# Changes to an antibody Fv modelled against UPF0235 protein THC_0056

The binder covered a mixed surface of the UPF0235 protein THC_0056 from Thermodesulfobacteriota, where charged loops and a strand lay beside helices bearing hydrophobic side chains and arginines. All structures and outcomes described here were computed, not measured.

Target sequence: MLLKVKVKPSSGRDEILVFKEPDYMEISLRAKPENNEANLALCKFLARVFEKSVDAIKIIQGKTSKRKVLSIEGLTEAELKERFSR

Starting Fv: VH: QVQLQESGAELMKPGASVKLSCKTSGYTFTSYYMEWLKQRPGHGLEWVGEIDPYDGYTKYNEKFKGRATFTADTSSNMAYMQLSSLTTEDSAIYYCARRSLYGYLGMDYWGQGTSVTVSS VL: DIVMTQSPSSLSVSAGEKVTLSCKSSQSLYNSGNKKNYLAWYQQKPGQAPKLLIYGASIRQSGVPDRFTGSGSGTDFTLTISSVQAEDLAVYYCQNYYSSPYTFGAGTKLELK

Modelled complex:
Amino acid sequence: MLLKVKVKPSSGRDEILVFKEPDYMEISLRAKPENNEANLALCKFLARVFEKSVDAIKIIQGKTSKRKVLSIEGLTEAELKERFSR
Amino acid sequence: QVQLQESGAELMKPGASVKLSCKTSGYTFTSYYMEWLKQRPGHGLEWVGEIDPYDGYTKYNEKFKGRATFTADTSSNMAYMQLSSLTTEDSAIYYCARRSLYGYLGMDYWGQGTSVTVSS
Amino acid sequence: DIVMTQSPSSLSVSAGEKVTLSCKSSQSLYNSGNKKNYLAWYQQKPGQAPKLLIYGASIRQSGVPDRFTGSGSGTDFTLTISSVQAEDLAVYYCQNYYSSPYTFGAGTKLELK
């Protein structure tokens, strides 16, 4: 599925700050925004959140923007709703 | 079923160091932060700090910085807290608690606590 | 650090009564970006670890009876127990988890007459 993400780099913690159904998250990362550090950290973070390999996670839009679209193989909107809609 | 099992009670002398353990099961250890808390009678709960077991990143309450050390062993699903230079004020129950990567959900599961008694 | 102030410090009530516990923070726990309060309530029964009751100021954790209601926003928060039962004998803590260090109130001890 496609996941829309707003990234807050250079934060004190790696965490999901916001989930909005069906497909939107705001994520803080300790990583700095420069030199693809935040992009790599984002993919690793989502891989561990969803218990998938990093290869299942690809940034398809917004590589140089805080607002990104990621392709996540094997993830469903129903799974997101079950885990994060509270 | 999510469980956090803490190590047994400790009787310590001032100036010593103690290492407390928290064994986890029923969830993916590296998918949650581990929080450590202290509870003294009459003083309520204090946050000691946290570790991210995924990469070992730690954050400490300034009151404990330099004396508390967190580690995690992902091969055994164990979190540890070492507390050095013990005083009688360190006599307390110490808890481990997990916290979701979706931080809005708070600390949903706690260990049973480890009693530490420091007496001269 | 964010100071958490709870009142009353203790409360003695009869079964079936409604009780209201107050929690105040020295700074706002409201995040305007996501419109959420980072305030939790915990129940600690004698000899047990704390148990999460309420997160986000008003959301009950799974398995928590609906007689427990959290409310408030910003700096002023309330836990209400609509009809106290014998098993509700505990100390109740509020917690800031908006920013580190995460800080707790001193607790409200609930006793039955």

Heavy- and light-chain residues carry the prefixes H: and L:, target residues carry none, and numbering is sequential along each chain. Each variant was built on and compared with the reference, the best design up to that point.

Initially, CDR-H1 and CDR-H2 faced Arg13, Arg30 and Arg48, largely with acidic and aromatic side chains. CDR-H3 met the strand at Ile16 and the helical residues Phe45, Arg48, Val49 and Phe84.

## H:R99Y + H:L101V

Judged against the reference, these CDR-H3 changes conferred diminished predicted binding. H:Tyr99 replaced a like-charge approach to Arg13 with packing and hydrogen-bonded to Glu15. H:Val101 kept the backbone hydrogen bond to Ile16 and touched Phe45, but no longer reached Arg48 or Val49, which may have outweighed those gains.

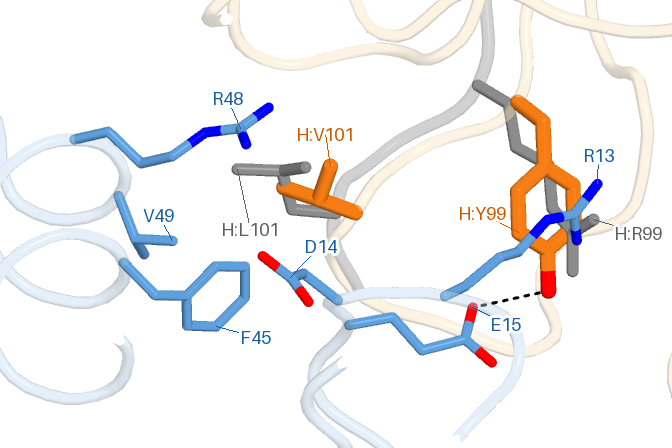
H:R99Y + H:L101V near Arg13, Glu15, Phe45, Arg48 and Val49, with old side chains gray, new ones orange and target residues blue. The close-ups each come from a single predicted structure, whose polar contacts are dashed; the text follows the consensus of the predictions, so the two can differ.

## H:E50W + H:Y57D + H:G103Y + L:Y55E

With these changes, predicted binding deteriorated. In CDR-H2, H:Trp50 exchanged the Arg13 salt bridge for packing on Arg30, with which H:Asp57 paired. H:Tyr103 reached Arg83, Phe84 and Arg86, while the framework residue L:Glu55 made no stable contact. H:Glu35 also lost its bridge to Arg13, but no single cause could be separated.

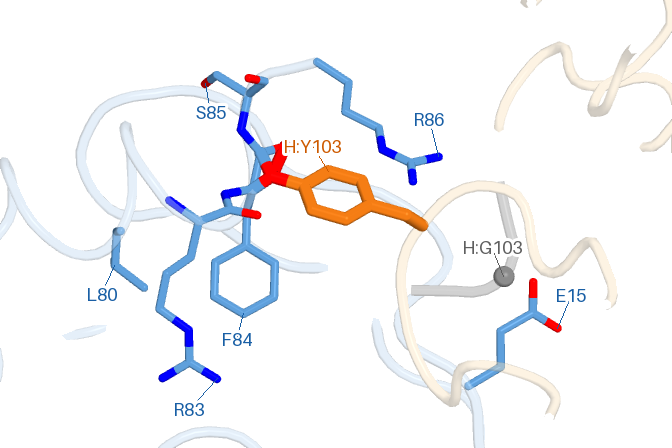
H:G103Y beside Arg83, Phe84, Ser85 and Arg86.

## H:D52V + H:Y104R

In simulations, this variant was predicted to bind far less favorably than the reference. H:Asp52 in CDR-H2 had bridged Arg30 and Arg48, whereas valine, which cannot pair with a charge, engaged neither. The salt bridges to Arg13 also disappeared, and a hydrogen bond from H:Arg104 to the Arg86 backbone apparently compensated little.

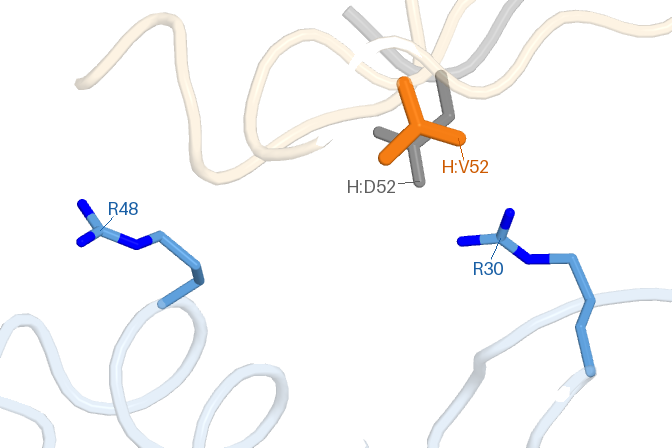
H:D52V with Arg30 and Arg48.

## H:Y33E + H:D52N + H:Y54H + H:D55E

The predicted verdict on this set was neutral. H:Glu33 in CDR-H1 left Arg13 and Asp14 to form a salt bridge with Arg48, to which H:Asn52 hydrogen-bonded and against which H:His54 still packed. H:Glu55 lost Arg30, and the Arg13 bridges vanished. Retained polar pairing with Arg48 and new CDR-H3 hydrogen bonds to the strand may have offset these losses.

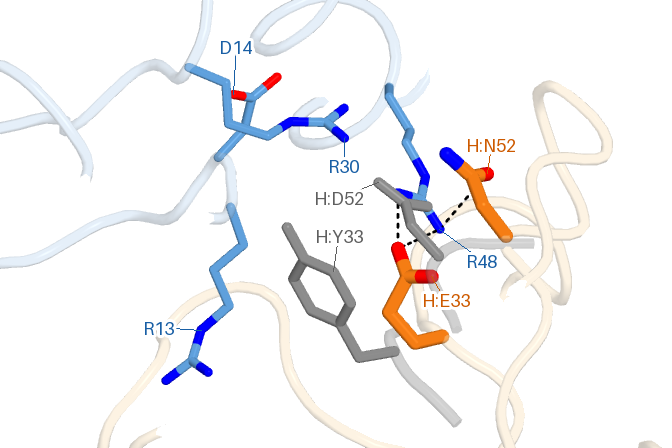
H:Y33E + H:D52N among Arg13, Asp14, Arg30 and Arg48.

## H:T30I + H:Y102T

Relative to the reference, this pair lowered predicted binding. H:Ile30 in CDR-H1 gained a backbone hydrogen bond to Arg48. In CDR-H3, however, H:Thr102 only grazed Ile16 and Phe84, probably being too small to cover the hydrophobic surface on which tyrosine had rested.

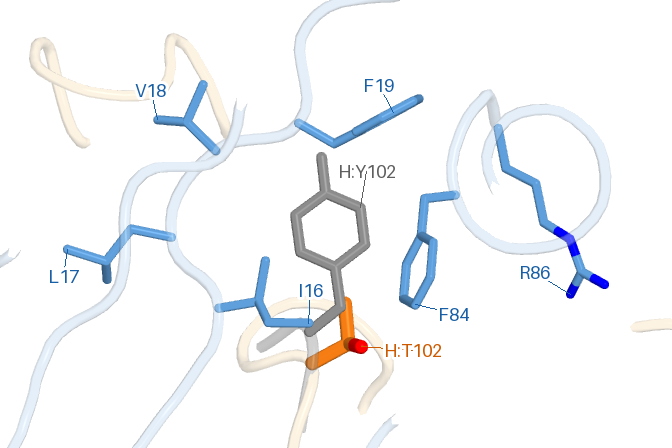
H:Y102T beside Ile16, Val18 and Phe84.

## H:L101V + H:Y102F

Here, modelled binding deteriorated sharply. H:Val101 again fell short of Arg48 and Val49. H:Phe102 kept Ile16 and Phe84 and added Phe19, so its contacts did not explain the size of the decline.

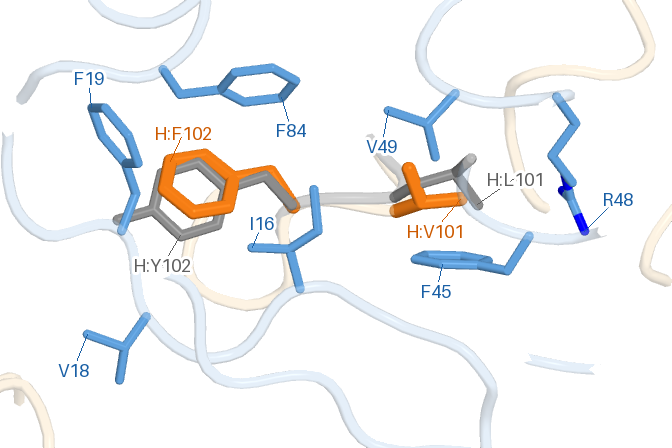
H:L101V + H:Y102F with Ile16, Phe19, Phe45, Val49 and Phe84.

## H:T30K + H:L101F

The modelled complex was about as favorable as the reference. H:Lys30 hydrogen-bonded to Arg48 through its backbone. H:Phe101 preserved leucine's packing against Phe45, Arg48 and Val49, suggesting that this site accommodated a large hydrophobic side chain of either shape. Neither change was retained.

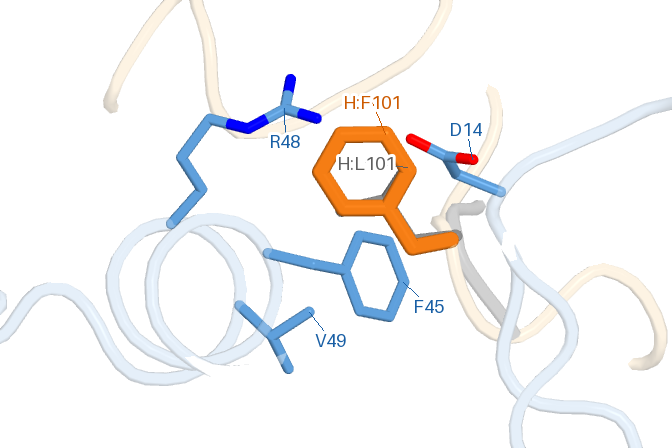
H:L101F against Phe45, Arg48 and Val49.

## H:L101K + L:R60Y

For this pair, the computed verdict was strongly unfavorable. H:Lys101 still lay against Phe45 and Val49, but brought a positive charge close to Arg48, a plausible source of repulsion. Position L:60 in CDR-L2 had no lasting target contact before or after.

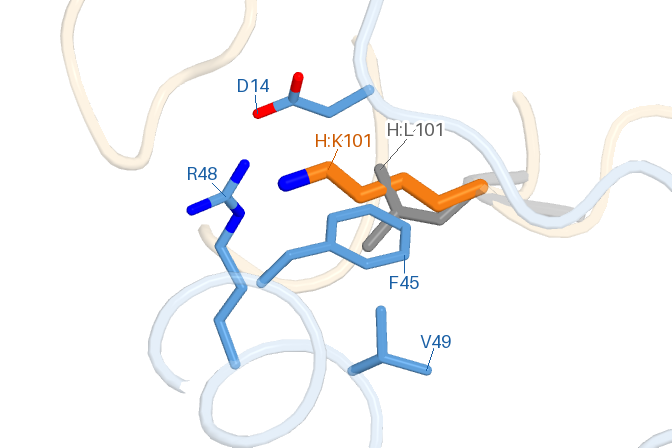
H:L101K near Phe45, Arg48 and Val49.

## H:Y33I + H:Y54W

Against the reference, these changes greatly diminished predicted binding. H:Trp54 packed on Arg48 as tyrosine had, but H:Ile33 lost both the Arg13 packing and the hydrogen bond to the Asp14 backbone. The Arg13 salt bridges went too. Unlike the earlier glutamate, isoleucine offered Arg48 no compensating charge, which may explain the difference.

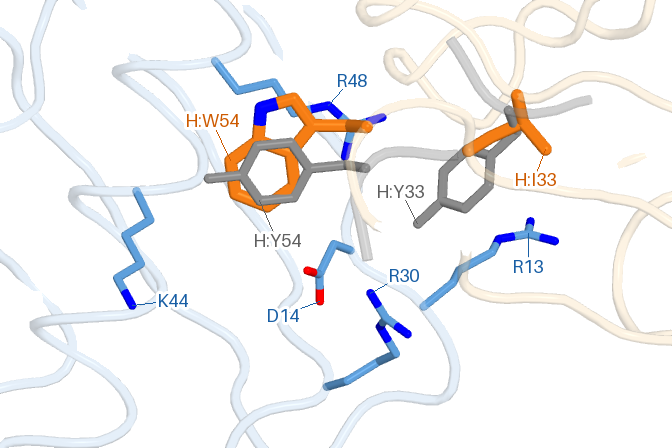
H:Y33I + H:Y54W with Arg13, Asp14 and Arg48.

## H:Y57N + H:L101P

Predicted binding fell steeply with this combination. H:Asn57 remained against Arg30. H:Pro101 kept Phe45, Val49 and the Ile16 backbone bond but lost Arg48, and its ring may also have constrained CDR-H3 unfavorably.

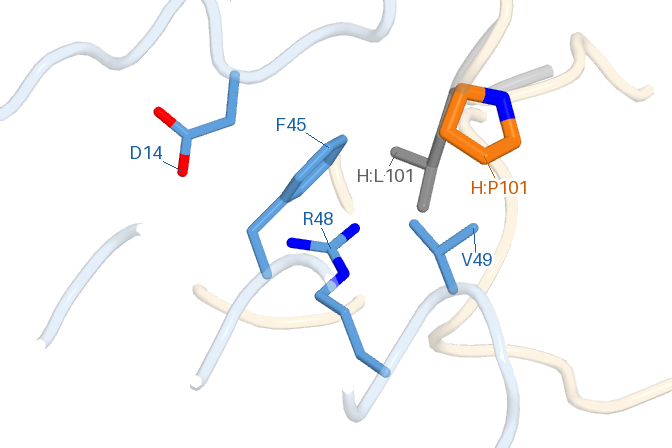
H:L101P beside Phe45, Arg48 and Val49.

## H:T30Y + H:L101T

This variant was predicted to bind less favorably than the reference. H:Tyr30 added packing and a backbone hydrogen bond at Arg48. H:Thr101, like valine, packed only on Phe45, again suggesting that a short, branched side chain underfilled the site.

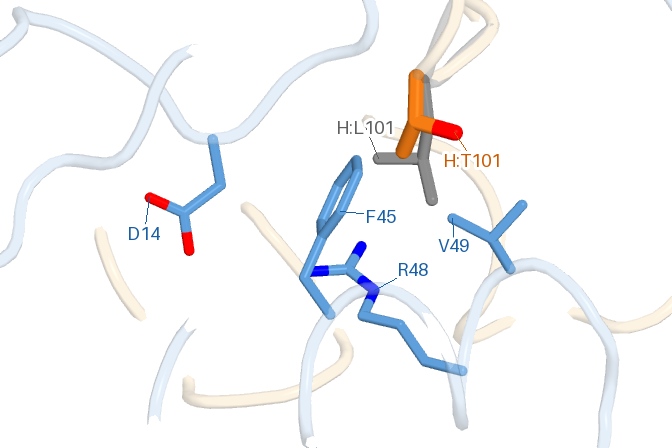
H:L101T with Phe45, Arg48 and Val49.

## H:L101F + H:L105Y

The predicted verdict was favorable, and this variant became the reference. H:Phe101 maintained the helical packing. Whereas H:Leu105 in CDR-H3 had made no stable contact, tyrosine packed against Arg83, Phe84 and Arg86 and hydrogen-bonded to their backbones. Since H:L101F had appeared in a neutral variant, this added surface was the likelier cause, although H:L105Y was never tested alone.

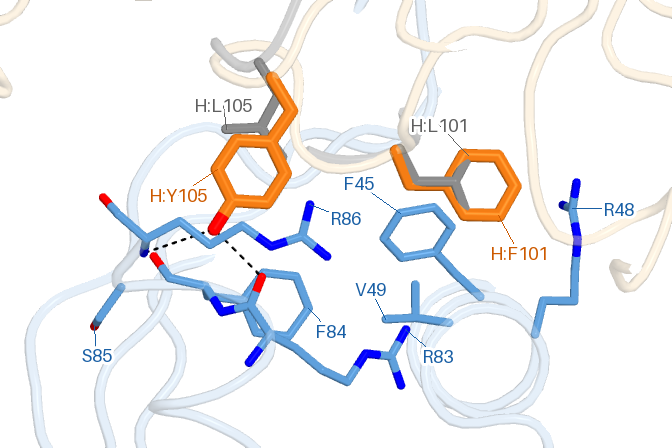
H:L101F + H:L105Y with Phe45, Val49, Arg83, Phe84 and Arg86.

## H:Y33F + H:G103D

Judged against the new reference, this pair conferred much weaker predicted binding. The complex could not be modelled with confidence, so the new contacts were unknown. H:Phe33 lacked the hydroxyl that had presumably bonded to Asp14, and H:Asp103 added a charge where glycine had met the Ile16 backbone. Either might have contributed.

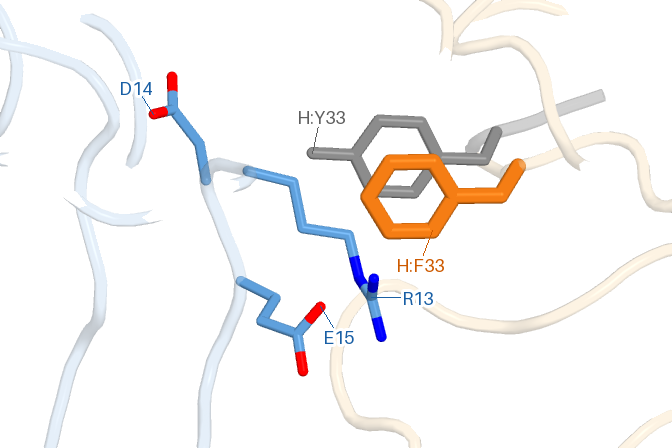
H:Y33F near Arg13, Asp14 and Glu15.

## H:E50F + H:M107F + L:K35G + L:I59T

With this set, predicted binding improved, and all its changes were carried forward. H:Phe50 packed against Arg13 instead of forming a salt bridge, while H:Glu35 regained the bridge it had lost in the reference. H:Phe107 (CDR-H3), L:Gly35 (CDR-L1) and L:Thr59 (CDR-L2) made no persistent target contact, and CDR-H1 lost hydrogen bonds to Arg48 and Glu51. The contacts did not clearly account for the gain.

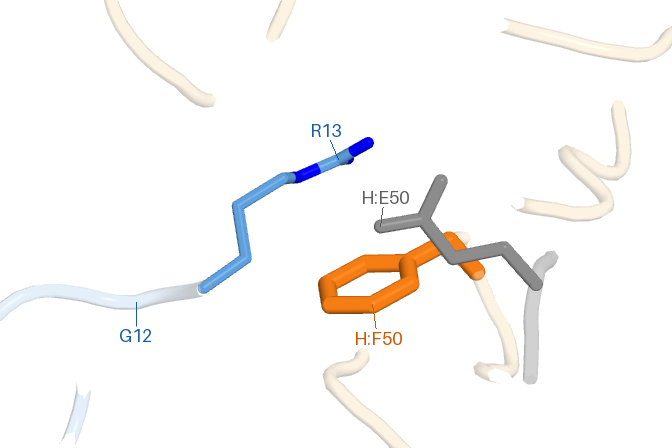
H:E50F beside Gly12 and Arg13.

## H:F50H + H:Y102F

This variant was modelled to bind far less favorably than the reference. H:His50 still packed on Arg13, although the H:Glu35 bridge was lost. H:Phe102 kept Ile16 but relinquished Val18, Phe19 and Phe84, and H:Tyr105 also lost its Phe84 packing. Both variants bearing H:Phe102 thus fared poorly, hinting that the tyrosine hydroxyl mattered, though neither isolated it.

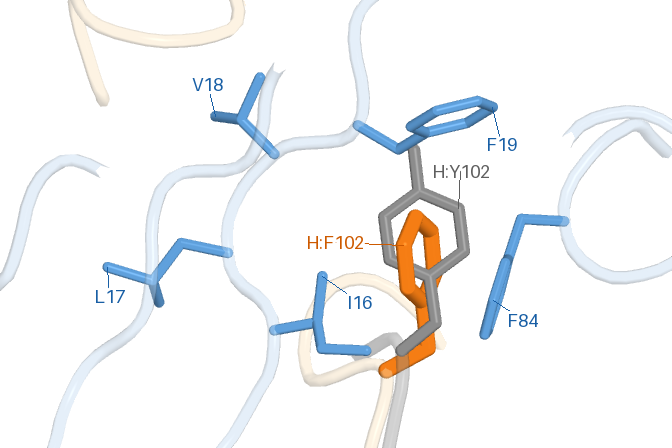
H:Y102F with Ile16, Val18, Phe19 and Phe84.

## H:F50I + H:G106P

The computed verdict was favorable, making this variant the reference. H:Ile50 only brushed Arg13, and H:Pro106 in CDR-H3, like the glycine before it, made no stable contact. The CDR-H1 hydrogen bonds to Arg48 and Glu51 returned and H:Tyr57 packed on Gly12, while the H:Glu35 bridge disappeared. The benefit was probably indirect, perhaps through stiffening of the loop by proline.

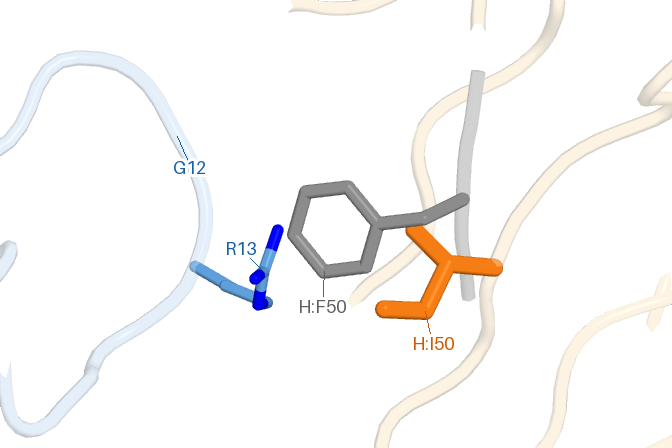
H:F50I beside Gly12 and Arg13.

## H:Y33H + H:Y102I

Compared with the reference, these changes sharply reduced predicted binding. H:His33 packed on and hydrogen-bonded to Arg13 but lost the Asp14 backbone. H:Ile102 retained Phe84 while losing Ile16 and Val18. Each replacement apparently supplied only part of what tyrosine had provided.

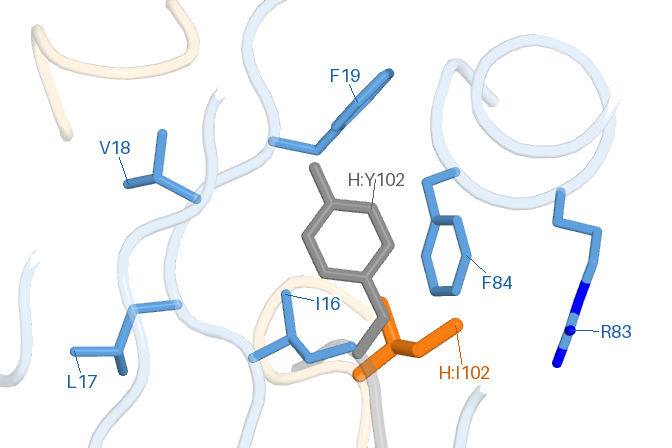
H:Y102I with Ile16, Val18 and Phe84.

## The final design and the preferences of the target

The best design was the H:F50I + H:G106P variant, which differed from the start by H:E50I + H:L101F + H:L105Y + H:G106P + H:M107F + L:K35G + L:I59T. It was predicted to bind far better than the starting Fv, with a confidently modelled interface.

Final Fv: VH: QVQLQESGAELMKPGASVKLSCKTSGYTFTSYYMEWLKQRPGHGLEWVGIIDPYDGYTKYNEKFKGRATFTADTSSNMAYMQLSSLTTEDSAIYYCARRSFYGYYPFDYWGQGTSVTVSS VL: DIVMTQSPSSLSVSAGEKVTLSCKSSQSLYNSGNGKNYLAWYQQKPGQAPKLLIYGASTRQSGVPDRFTGSGSGTDFTLTISSVQAEDLAVYYCQNYYSSPYTFGAGTKLELK

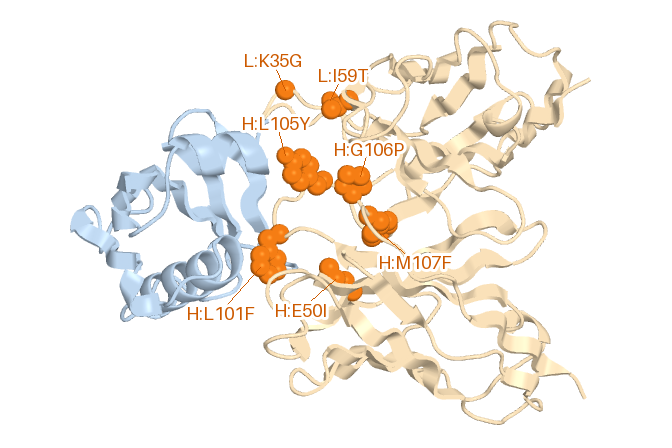
The final complex, with the target pale blue, the binder pale orange and side chains that differ from the start shown as orange spheres.

The predictions favored a CDR-H3 that bonded to the Ile16 backbone and presented large side chains to the neighboring hydrophobic surface. These were leucine or phenylalanine at H:101 for Phe45, Arg48 and Val49, tyrosine at H:102 for Ile16, Val18 and Phe84, and tyrosine at H:105 for Arg83, Phe84 and Arg86. A variant reaching that last patch from H:103 did not improve.

Around the charged loops, the predictions favored keeping H:Tyr33 against Arg13 and Asp14, and H:Asp52 between Arg30 and Arg48, although glutamate and asparagine, respectively, were tolerated within one combined variant. Salt bridges to Arg13 appeared dispensable, and phenylalanine and isoleucine at H:50 both featured in improved designs.

Because changes were always combined, these assignments remained inferences. The predictions argued against short, rigid or positively charged residues at H:101, valine at H:52, isoleucine, phenylalanine or histidine at H:33, and every tested replacement of H:Tyr102.